Nanobody substitutions against a VapC family toxin

The target was a type II toxin-antitoxin system VapC family toxin from an Acidimicrobiaceae bacterium.

Target sequence: MKFVDTSWWVAWALPDDARHNDALAMSARLGDGERLLTTSLVVGETWTFLRYRDGHRTAVGFLDEVEDFGSVGKLTVHAVTTEEQPRVWRWLRRHNERPYSSVDATSFEVMRARRLREALTFVLRV

Starting nanobody binder, numbered sequentially: QVQLVETGGGLVQPGGSLRLSCTASGFTFRSLYKTWYRQAPGKQRELVAVIYSKTGKTNYTDSVRGRFTISRDNTKNMVYLQMNSLKPEDTAVYYCNVGISVSWGQGTQVTVSS

In silico complex, binder last:
């Protein structure tokens, strides 16, 4: 199981993204039976970026892919809860080595709780 | 469940042509794009061609540009790869995919021999 962050989703969804071919290459190396995990915050952030950078059709197409892969059990979208928020905020208060977003910090908390070490990303260190 | 079935491979001489077909079954993916990949012996699977659902635009890896053509039939949920002017370095197993590449078919073998 691999975590998927916003940087990878955007690169994968946009043909004109400088990392698009790298995202396709990473996708080509996924094996049969590989499962993906993302969060509701990553989905929302990705929607917003695609909506502003390319348009409504691409952003809807991204949601359609998320729904379709969810329906066949290949992608899990973790619904981020109010119970997780105190741990995420505590982590953000403690960590200043880089300008982490709240989406990144939530992704780290989800990965830690599920003991995940592998990610499809261009920015996260695992 | 999702099944990807690639067909149309075979043995051809250099300069020959093949047309590959891909069917996705089990349910309809609303994919942003469809792709062909290939894997030569001892190598990693690599991108060959992509067709984008929104625009119908295509893109190709440099080694096949001008020789290969990706196309689609959305009503039949099919993807095609027309391969012309085949070379020995095109010898590989060819795979299609739809959207996120988390399921793979068996592929179809293309062999270009002198």
């Amino acid at each position: 199981m691999k975590f998927v962050d916003t940087s990878w989703w955007v690169a994968w969804a946009l043909p004109d993204d400088a990392r698009h071919n790298d995202a396709l290459a990473m996708s080509a190396r996924l094996g049969d039976g590989e499962r993906l995990l993302t969060t509701s915050l990553v989905v929302g952030e990705t929607w917003t970026f695609l909506r502003y950078r390319d348009g409504h059709r691409t952003a809807v197409g991204f949601l359609d892919e998320v729904e379709d892969f969810g329906s066949v059990g290949k992608l899990t979208v973790h619904a981020v809860t109010t119970e997780e928020q105190p741990r995420v905020w505590r982590w953000l208060r403690r960590h200043n080595e880089r300008p982490y977003s709240s989406v990144d910090a939530t992704s780290f908390e989800v990965m830690r709780a599920r003991r995940l070490r592998e990610a499809l990303t261009f920015v996260l260190r695992v | 469940q999702v099944q990807l079935v690639e067909t149309g491979g075979g043995l051809v001489q250099p300069g020959g042509s093949l047309r590959l077909s891909c069917t996705a079954s089990g349910f309809t993916f609303r994919s942003l794009y469809k792709t062909w990949y290939r894997q030569a012996p001892g190598k990693q699977r690599e991108l060959v061609a992509v067709i984008y659902s929104k625009t119908g635009k295509t893109n190709y890896t440099d080694s096949v540009r001008g020789r290969f053509t990706i196309s689609r039939d959305n009503t039949k949920n099919m993807v095609y790869l027309q391969m012309n002017s085949l070379k020995p370095e095109d010898t590989a197993v060819y795979y299609c995919n739809v959207g996120i590449s988390v399921s793979w078919g068996q592929g179809t073998q293309v062999t270009v021999s002198s």

All structures and binding outcomes were computed, not measured.

Trial 1 substituted R to F at position 30, in the binder's CDR1, where arginine formed salt bridges with target D64, E67 and D68. The predicted effect on binding was unfavorable. F30 made no steady contact, probably because a neutral ring cannot pair with this acidic patch.

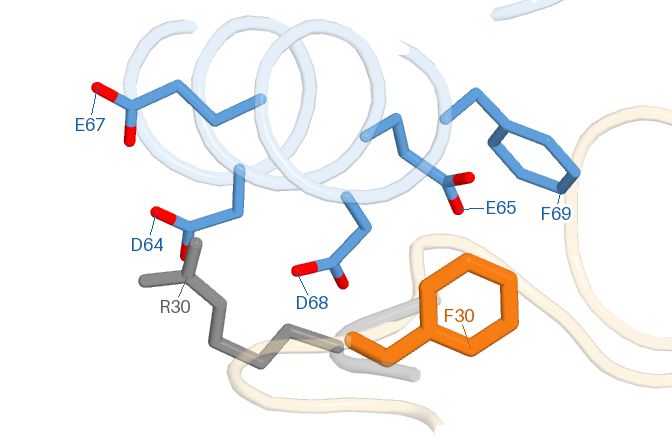
R to F at position 30 near target D64, E67 and D68, with the old side chain gray, the new one orange and target residues blue. Here and below, any dashes link polar atoms that lie close in one sampled model; the text follows the consensus of the predictions, so the two can differ.

Trial 2 combined Y to Q at position 33 (CDR1) with I to N at position 100 (CDR3). Binder Y33 hydrogen-bonded to target W12 and packed against W12, H20 and L24, while I100 touched target W9, W12 and F69. In the model, the pair appeared to weaken binding. Q33 reached only W12, and N100 only F69. Lost hydrophobic packing was a likely cause, though neither substitution was isolated.

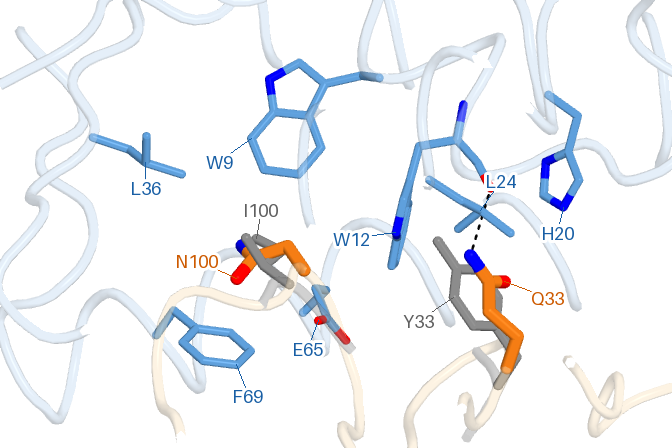
Y to Q at position 33 and I to N at position 100, near target W9, W12, L24 and F69.

Trial 3 paired F to H at position 27 (CDR1) with S to T at position 101 (CDR3). Binder F27 rested on target V72, and binder S101 hydrogen-bonded to target S27. This binder was predicted to engage less tightly than the parent sequence. H27 added hydrogen bonds to target D68 and S71, but T101 only grazed target S27 and F69. Either substitution could have been responsible.

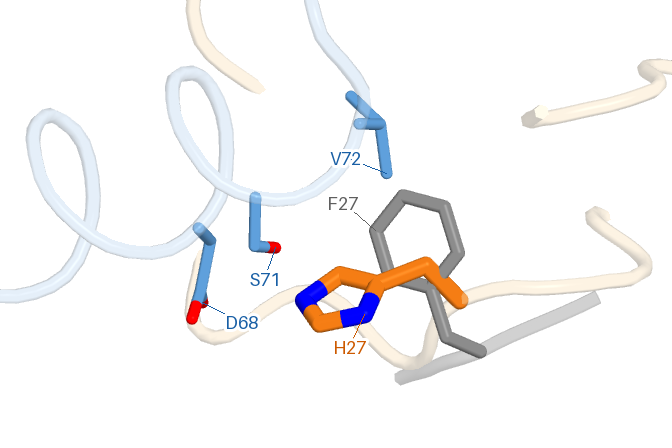
F to H at position 27, near target D68, S71 and V72.

Trial 4 substituted F to H at position 29, a CDR1 site lying against target D68 and F69. Predicted affinity was about level, and the parent sequence was retained. H29 had no steady contact, suggesting that the original packing contributed little or was offset by binder L32 settling against target E65.

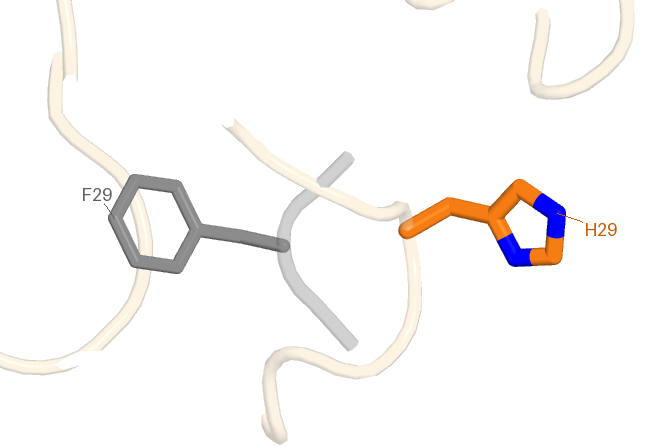
F to H at position 29, with the old binder overlaid on the new pose and no target residue close enough to draw.

Trial 5 substituted S to D at position 101, the serine hydrogen-bonded to target S27. The computed effect on binding was unfavorable. D101 found no steady partner, and binder R45 lost its hydrogen bond to the backbone of target A28. An unpaired charge near target F69 may have been costly.

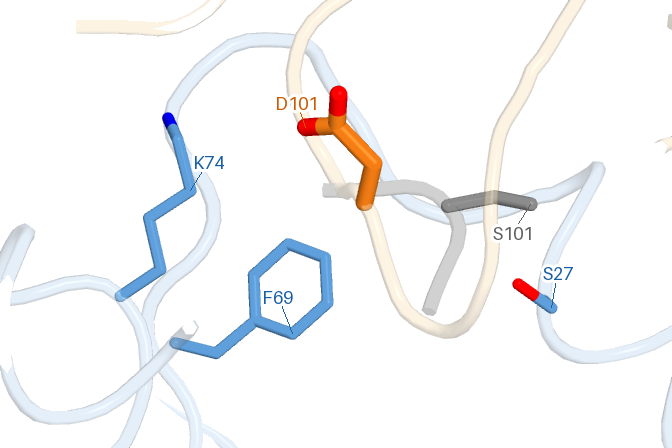
S to D at position 101, near target S27, F69 and K74.

Trial 6 substituted Y to H at position 33, where tyrosine contacted target W12, H20 and L24. The modelled binder appeared no better or worse at binding, so the parent sequence stood. H33 lost H20 and L24 but kept the packing and hydrogen bonds with W12, suggesting that a ring against W12 mattered most.

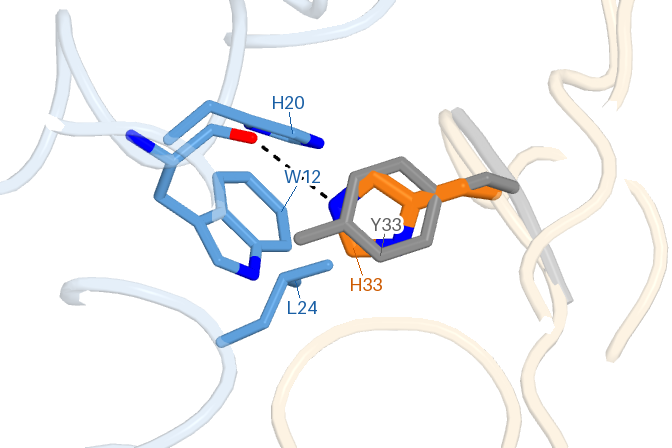
Y to H at position 33, near target W12, H20 and L24.

Trial 7 substituted L to P at position 32 in CDR1. Leucine packed against target W12, A13 and G61, and its backbone hydrogen-bonded to target E65. The proline variant was expected to bind less tightly than the parent sequence. P32 touched only W12, and binder K54 lost its salt bridge to target D54. Proline's short reach and missing backbone NH probably explained the loss.

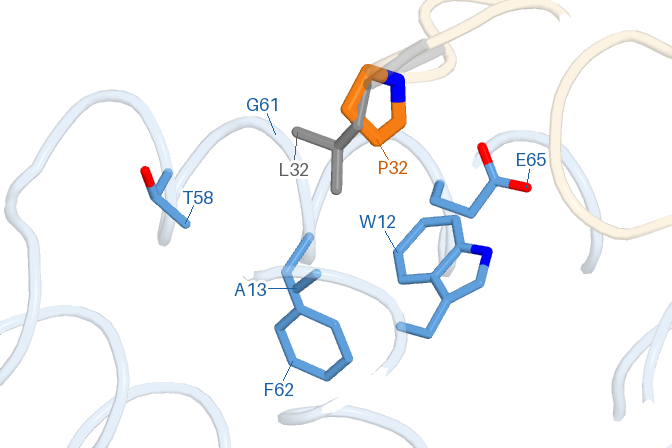
L to P at position 32, near target W12, A13, G61 and E65.

Trial 8 substituted Y to I at position 33, again replacing the ring against target W12, H20 and L24. Predicted affinity fell. I33 kept only packing on W12, and binder L32 lost its hold on target A13 and E65. A branched aliphatic side chain may have supported the loop less well than a flat ring.

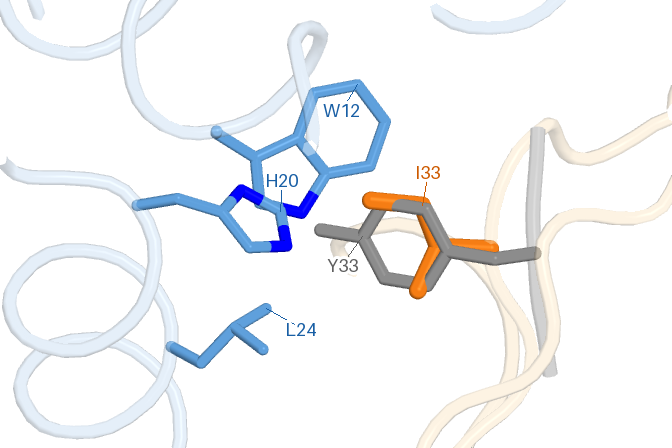
Y to I at position 33, near target W12, H20 and L24.

Trial 9 substituted V to T at position 102 in CDR3, where valine touched target L36, F69 and K74. The predicted effect was favorable, and this variant became the parent sequence. T102 packed against target L30, E34 and L36 and hydrogen-bonded to the backbones of G33 and E34, while binder I100 reached target W8. Threonine resembles valine in shape but carries a hydroxyl, which probably suited the exposed backbone of this target loop.

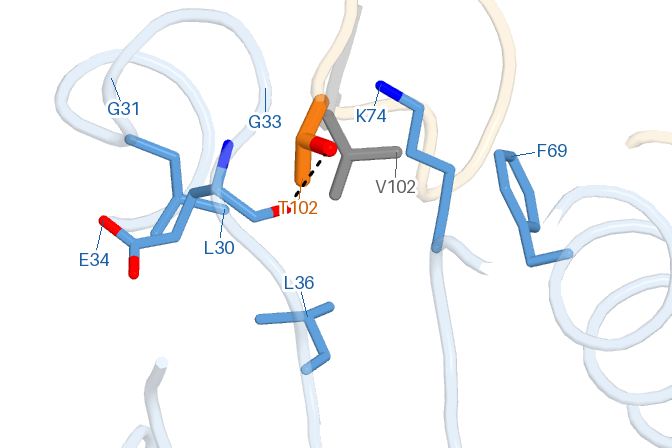
V to T at position 102, near target L30, G33, E34 and L36.

Trial 10 substituted Y to G at position 52 in CDR2. Tyrosine lay against target P15 and H20 and hydrogen-bonded to H20. In the model, binding appeared far worse. G52 had no steady contact, and binder R45 and K54 lost interactions with target A28 and R57, respectively. The ring had probably anchored this side of the interface.

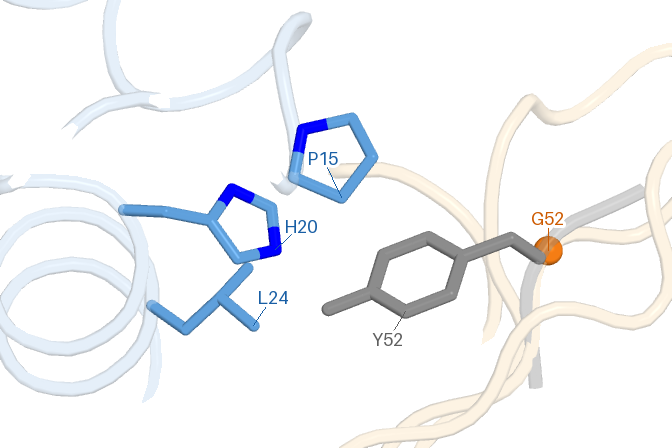
Y to G at position 52, near target P15, H20 and L24.

Trial 11 substituted V to F at position 50, a CDR2 site touching target L24. This binder was predicted to engage far less tightly than the parent sequence. F50 added contacts with target P15 and H20, but binder I100 lost target W8, and T102 lost its hydrogen bond to target E34. The extra bulk may have shifted the binder out of its earlier fit.

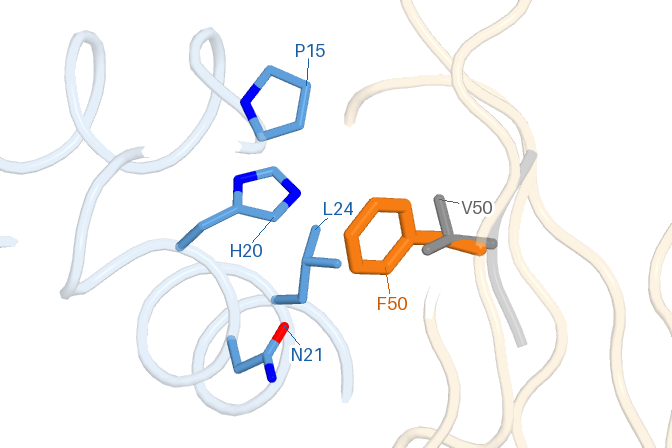
V to F at position 50, near target P15, H20, N21 and L24.

Trial 12 combined T to I at position 28 (CDR1) with Y to F at position 33. Binder T28 had no steady contact, while Y33 packed against target W12 and L24 and hydrogen-bonded to W12. Predicted affinity rose, and both substitutions entered the parent sequence. I28 only brushed target D68, and F33 kept the packing without the hydrogen bond. The hydroxyl therefore seemed dispensable, but the contacts did not explain the gain or assign it to either substitution.

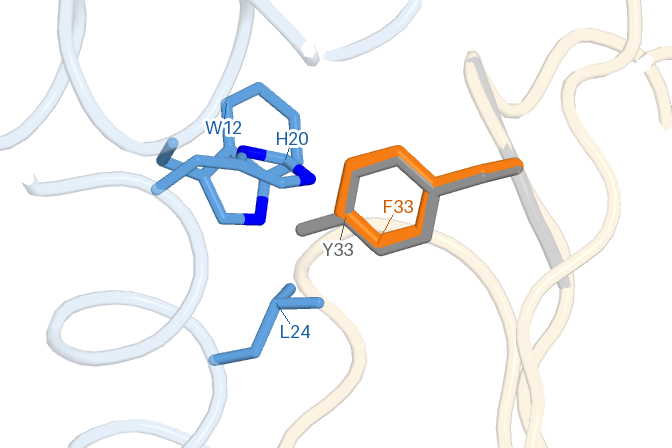
Y to F at position 33, near target W12, H20 and L24.

Trial 13 paired F to L at position 27 with F to Y at position 33. Binder F27 touched target V72, and F33 touched target W12 and L24. The computed effect on binding was unfavorable. Y33 regained its hydrogen bond to W12, while L27 only skimmed target D68 and V72. Poorer packing at position 27, the restored hydroxyl or both could have been the cause.

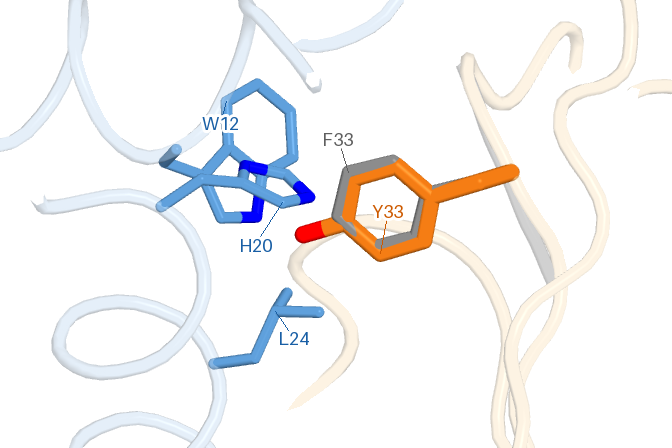
F to Y at position 33, near target W12, H20 and L24.

Trial 14 combined L to F at position 32 with G to D at position 99 (CDR3). Binder L32 contacted target W12, A13, G61 and E65, and G99 lightly touched W12 and E65. The modelled binder appeared far worse at binding. F32 additionally reached target T58 and F62, and D99 met target F69, but binder I100 lost its backbone hydrogen bond to E65, and R45 left target A28. Crowding by the ring or a new negative charge near E65 may have been responsible.

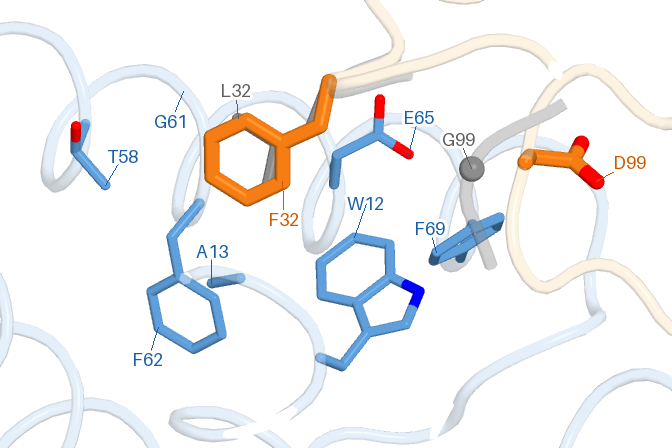
L to F at position 32 and G to D at position 99, near target W12, F62, E65 and F69.

Trial 15 paired R to V at position 30 with Y to L at position 52. Binder R30 formed salt bridges with target D64, E67 and D68, and Y52 held target P15 and H20. This binder was expected to engage far less tightly than the parent sequence. Its placement was too uncertain for new contacts to be read. Both positions had been sensitive when changed alone, so both losses probably contributed.

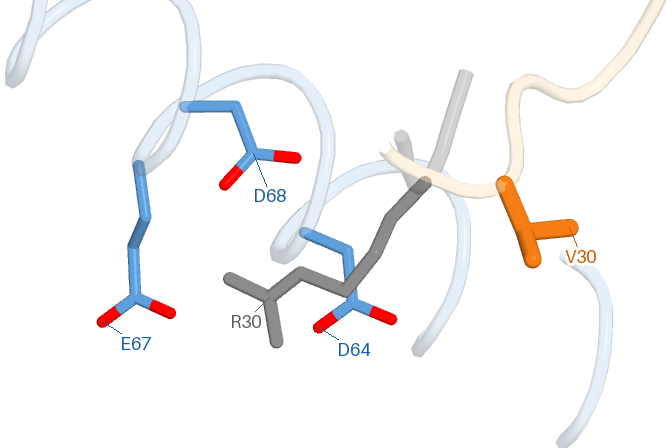
R to V at position 30, near target D64, E67 and D68.

Trial 16 combined L to Q at position 32 with S to A at position 101. Binder L32 contacted target W12, A13, G61 and E65, and S101 by then rested on target F69. Predicted affinity dropped sharply. Q32 kept G61 and E65 but lost W12 and A13, A101 contacted target S27, and binder I100 lost its hydrogen bond to E65. A polar amide may have suited leucine's site poorly, though the two effects were not separated.

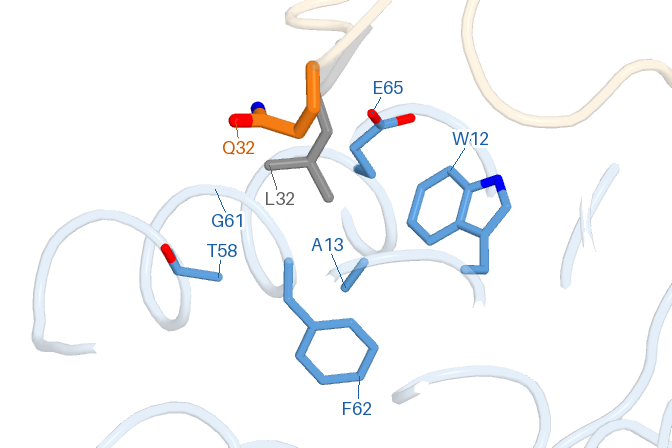
L to Q at position 32, near target W12, A13, G61 and E65.

Trial 17 paired F to W at position 27 with S to N at position 101. Binder F27 touched target V72, and S101 touched target F69. The predicted effect was favorable, and both substitutions were kept. W27 spread across target D68, F69 and V72, while N101 only grazed F69. Broader packing by the larger ring was a plausible reason, although neither substitution was tested alone.

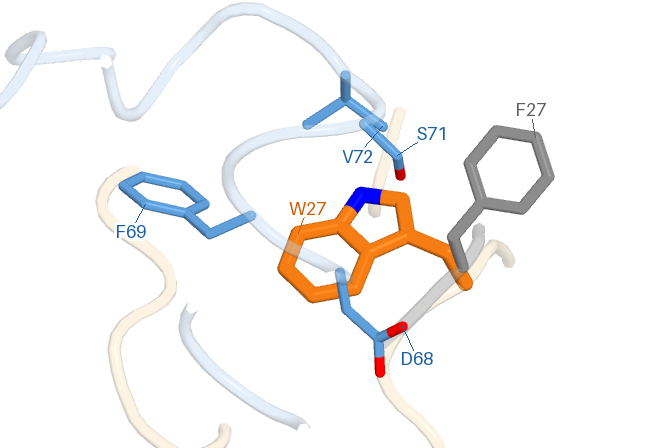
F to W at position 27, near target D68, F69, S71 and V72.

The best design carried W27, I28, F33, N101 and T102. It had a confidently modelled interface and was predicted to bind far better than the starting nanobody.

Final sequence: QVQLVETGGGLVQPGGSLRLSCTASGWIFRSLFKTWYRQAPGKQRELVAVIYSKTGKTNYTDSVRGRFTISRDNTKNMVYLQMNSLKPEDTAVYYCNVGINTSWGQGTQVTVSS

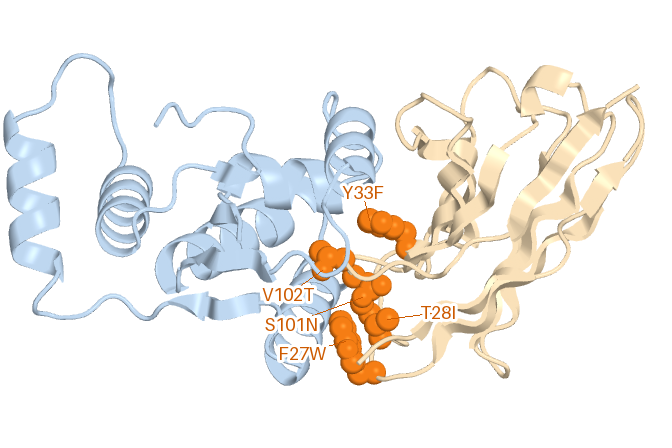
The final complex, with the target pale blue, the binder pale orange and side chains that differ from the start as orange spheres.

Against this target, the predictions favored a hydrophobic center with polar contacts around it. At the center, binder L32, an aromatic ring at position 33 and I100 packed around target W12, with I100 also reaching W8, W9 and F69. Around them, the predictions favored a positive charge at binder position 30 for target D64, E67 and D68, tyrosine at 52 for target P15 and H20, and threonine at 102 for the backbone of target G33 and E34. A large ring at binder position 27, facing target F69 and V72, also looked useful, though the support for it and for I100 came from paired substitutions.

The predictions disfavored removing the binder's R30 charge or Y52 ring, and placing proline at 32, isoleucine at 33, phenylalanine at 50 or aspartate at 101. Added contacts at one position were a poor guide when established ones were lost elsewhere.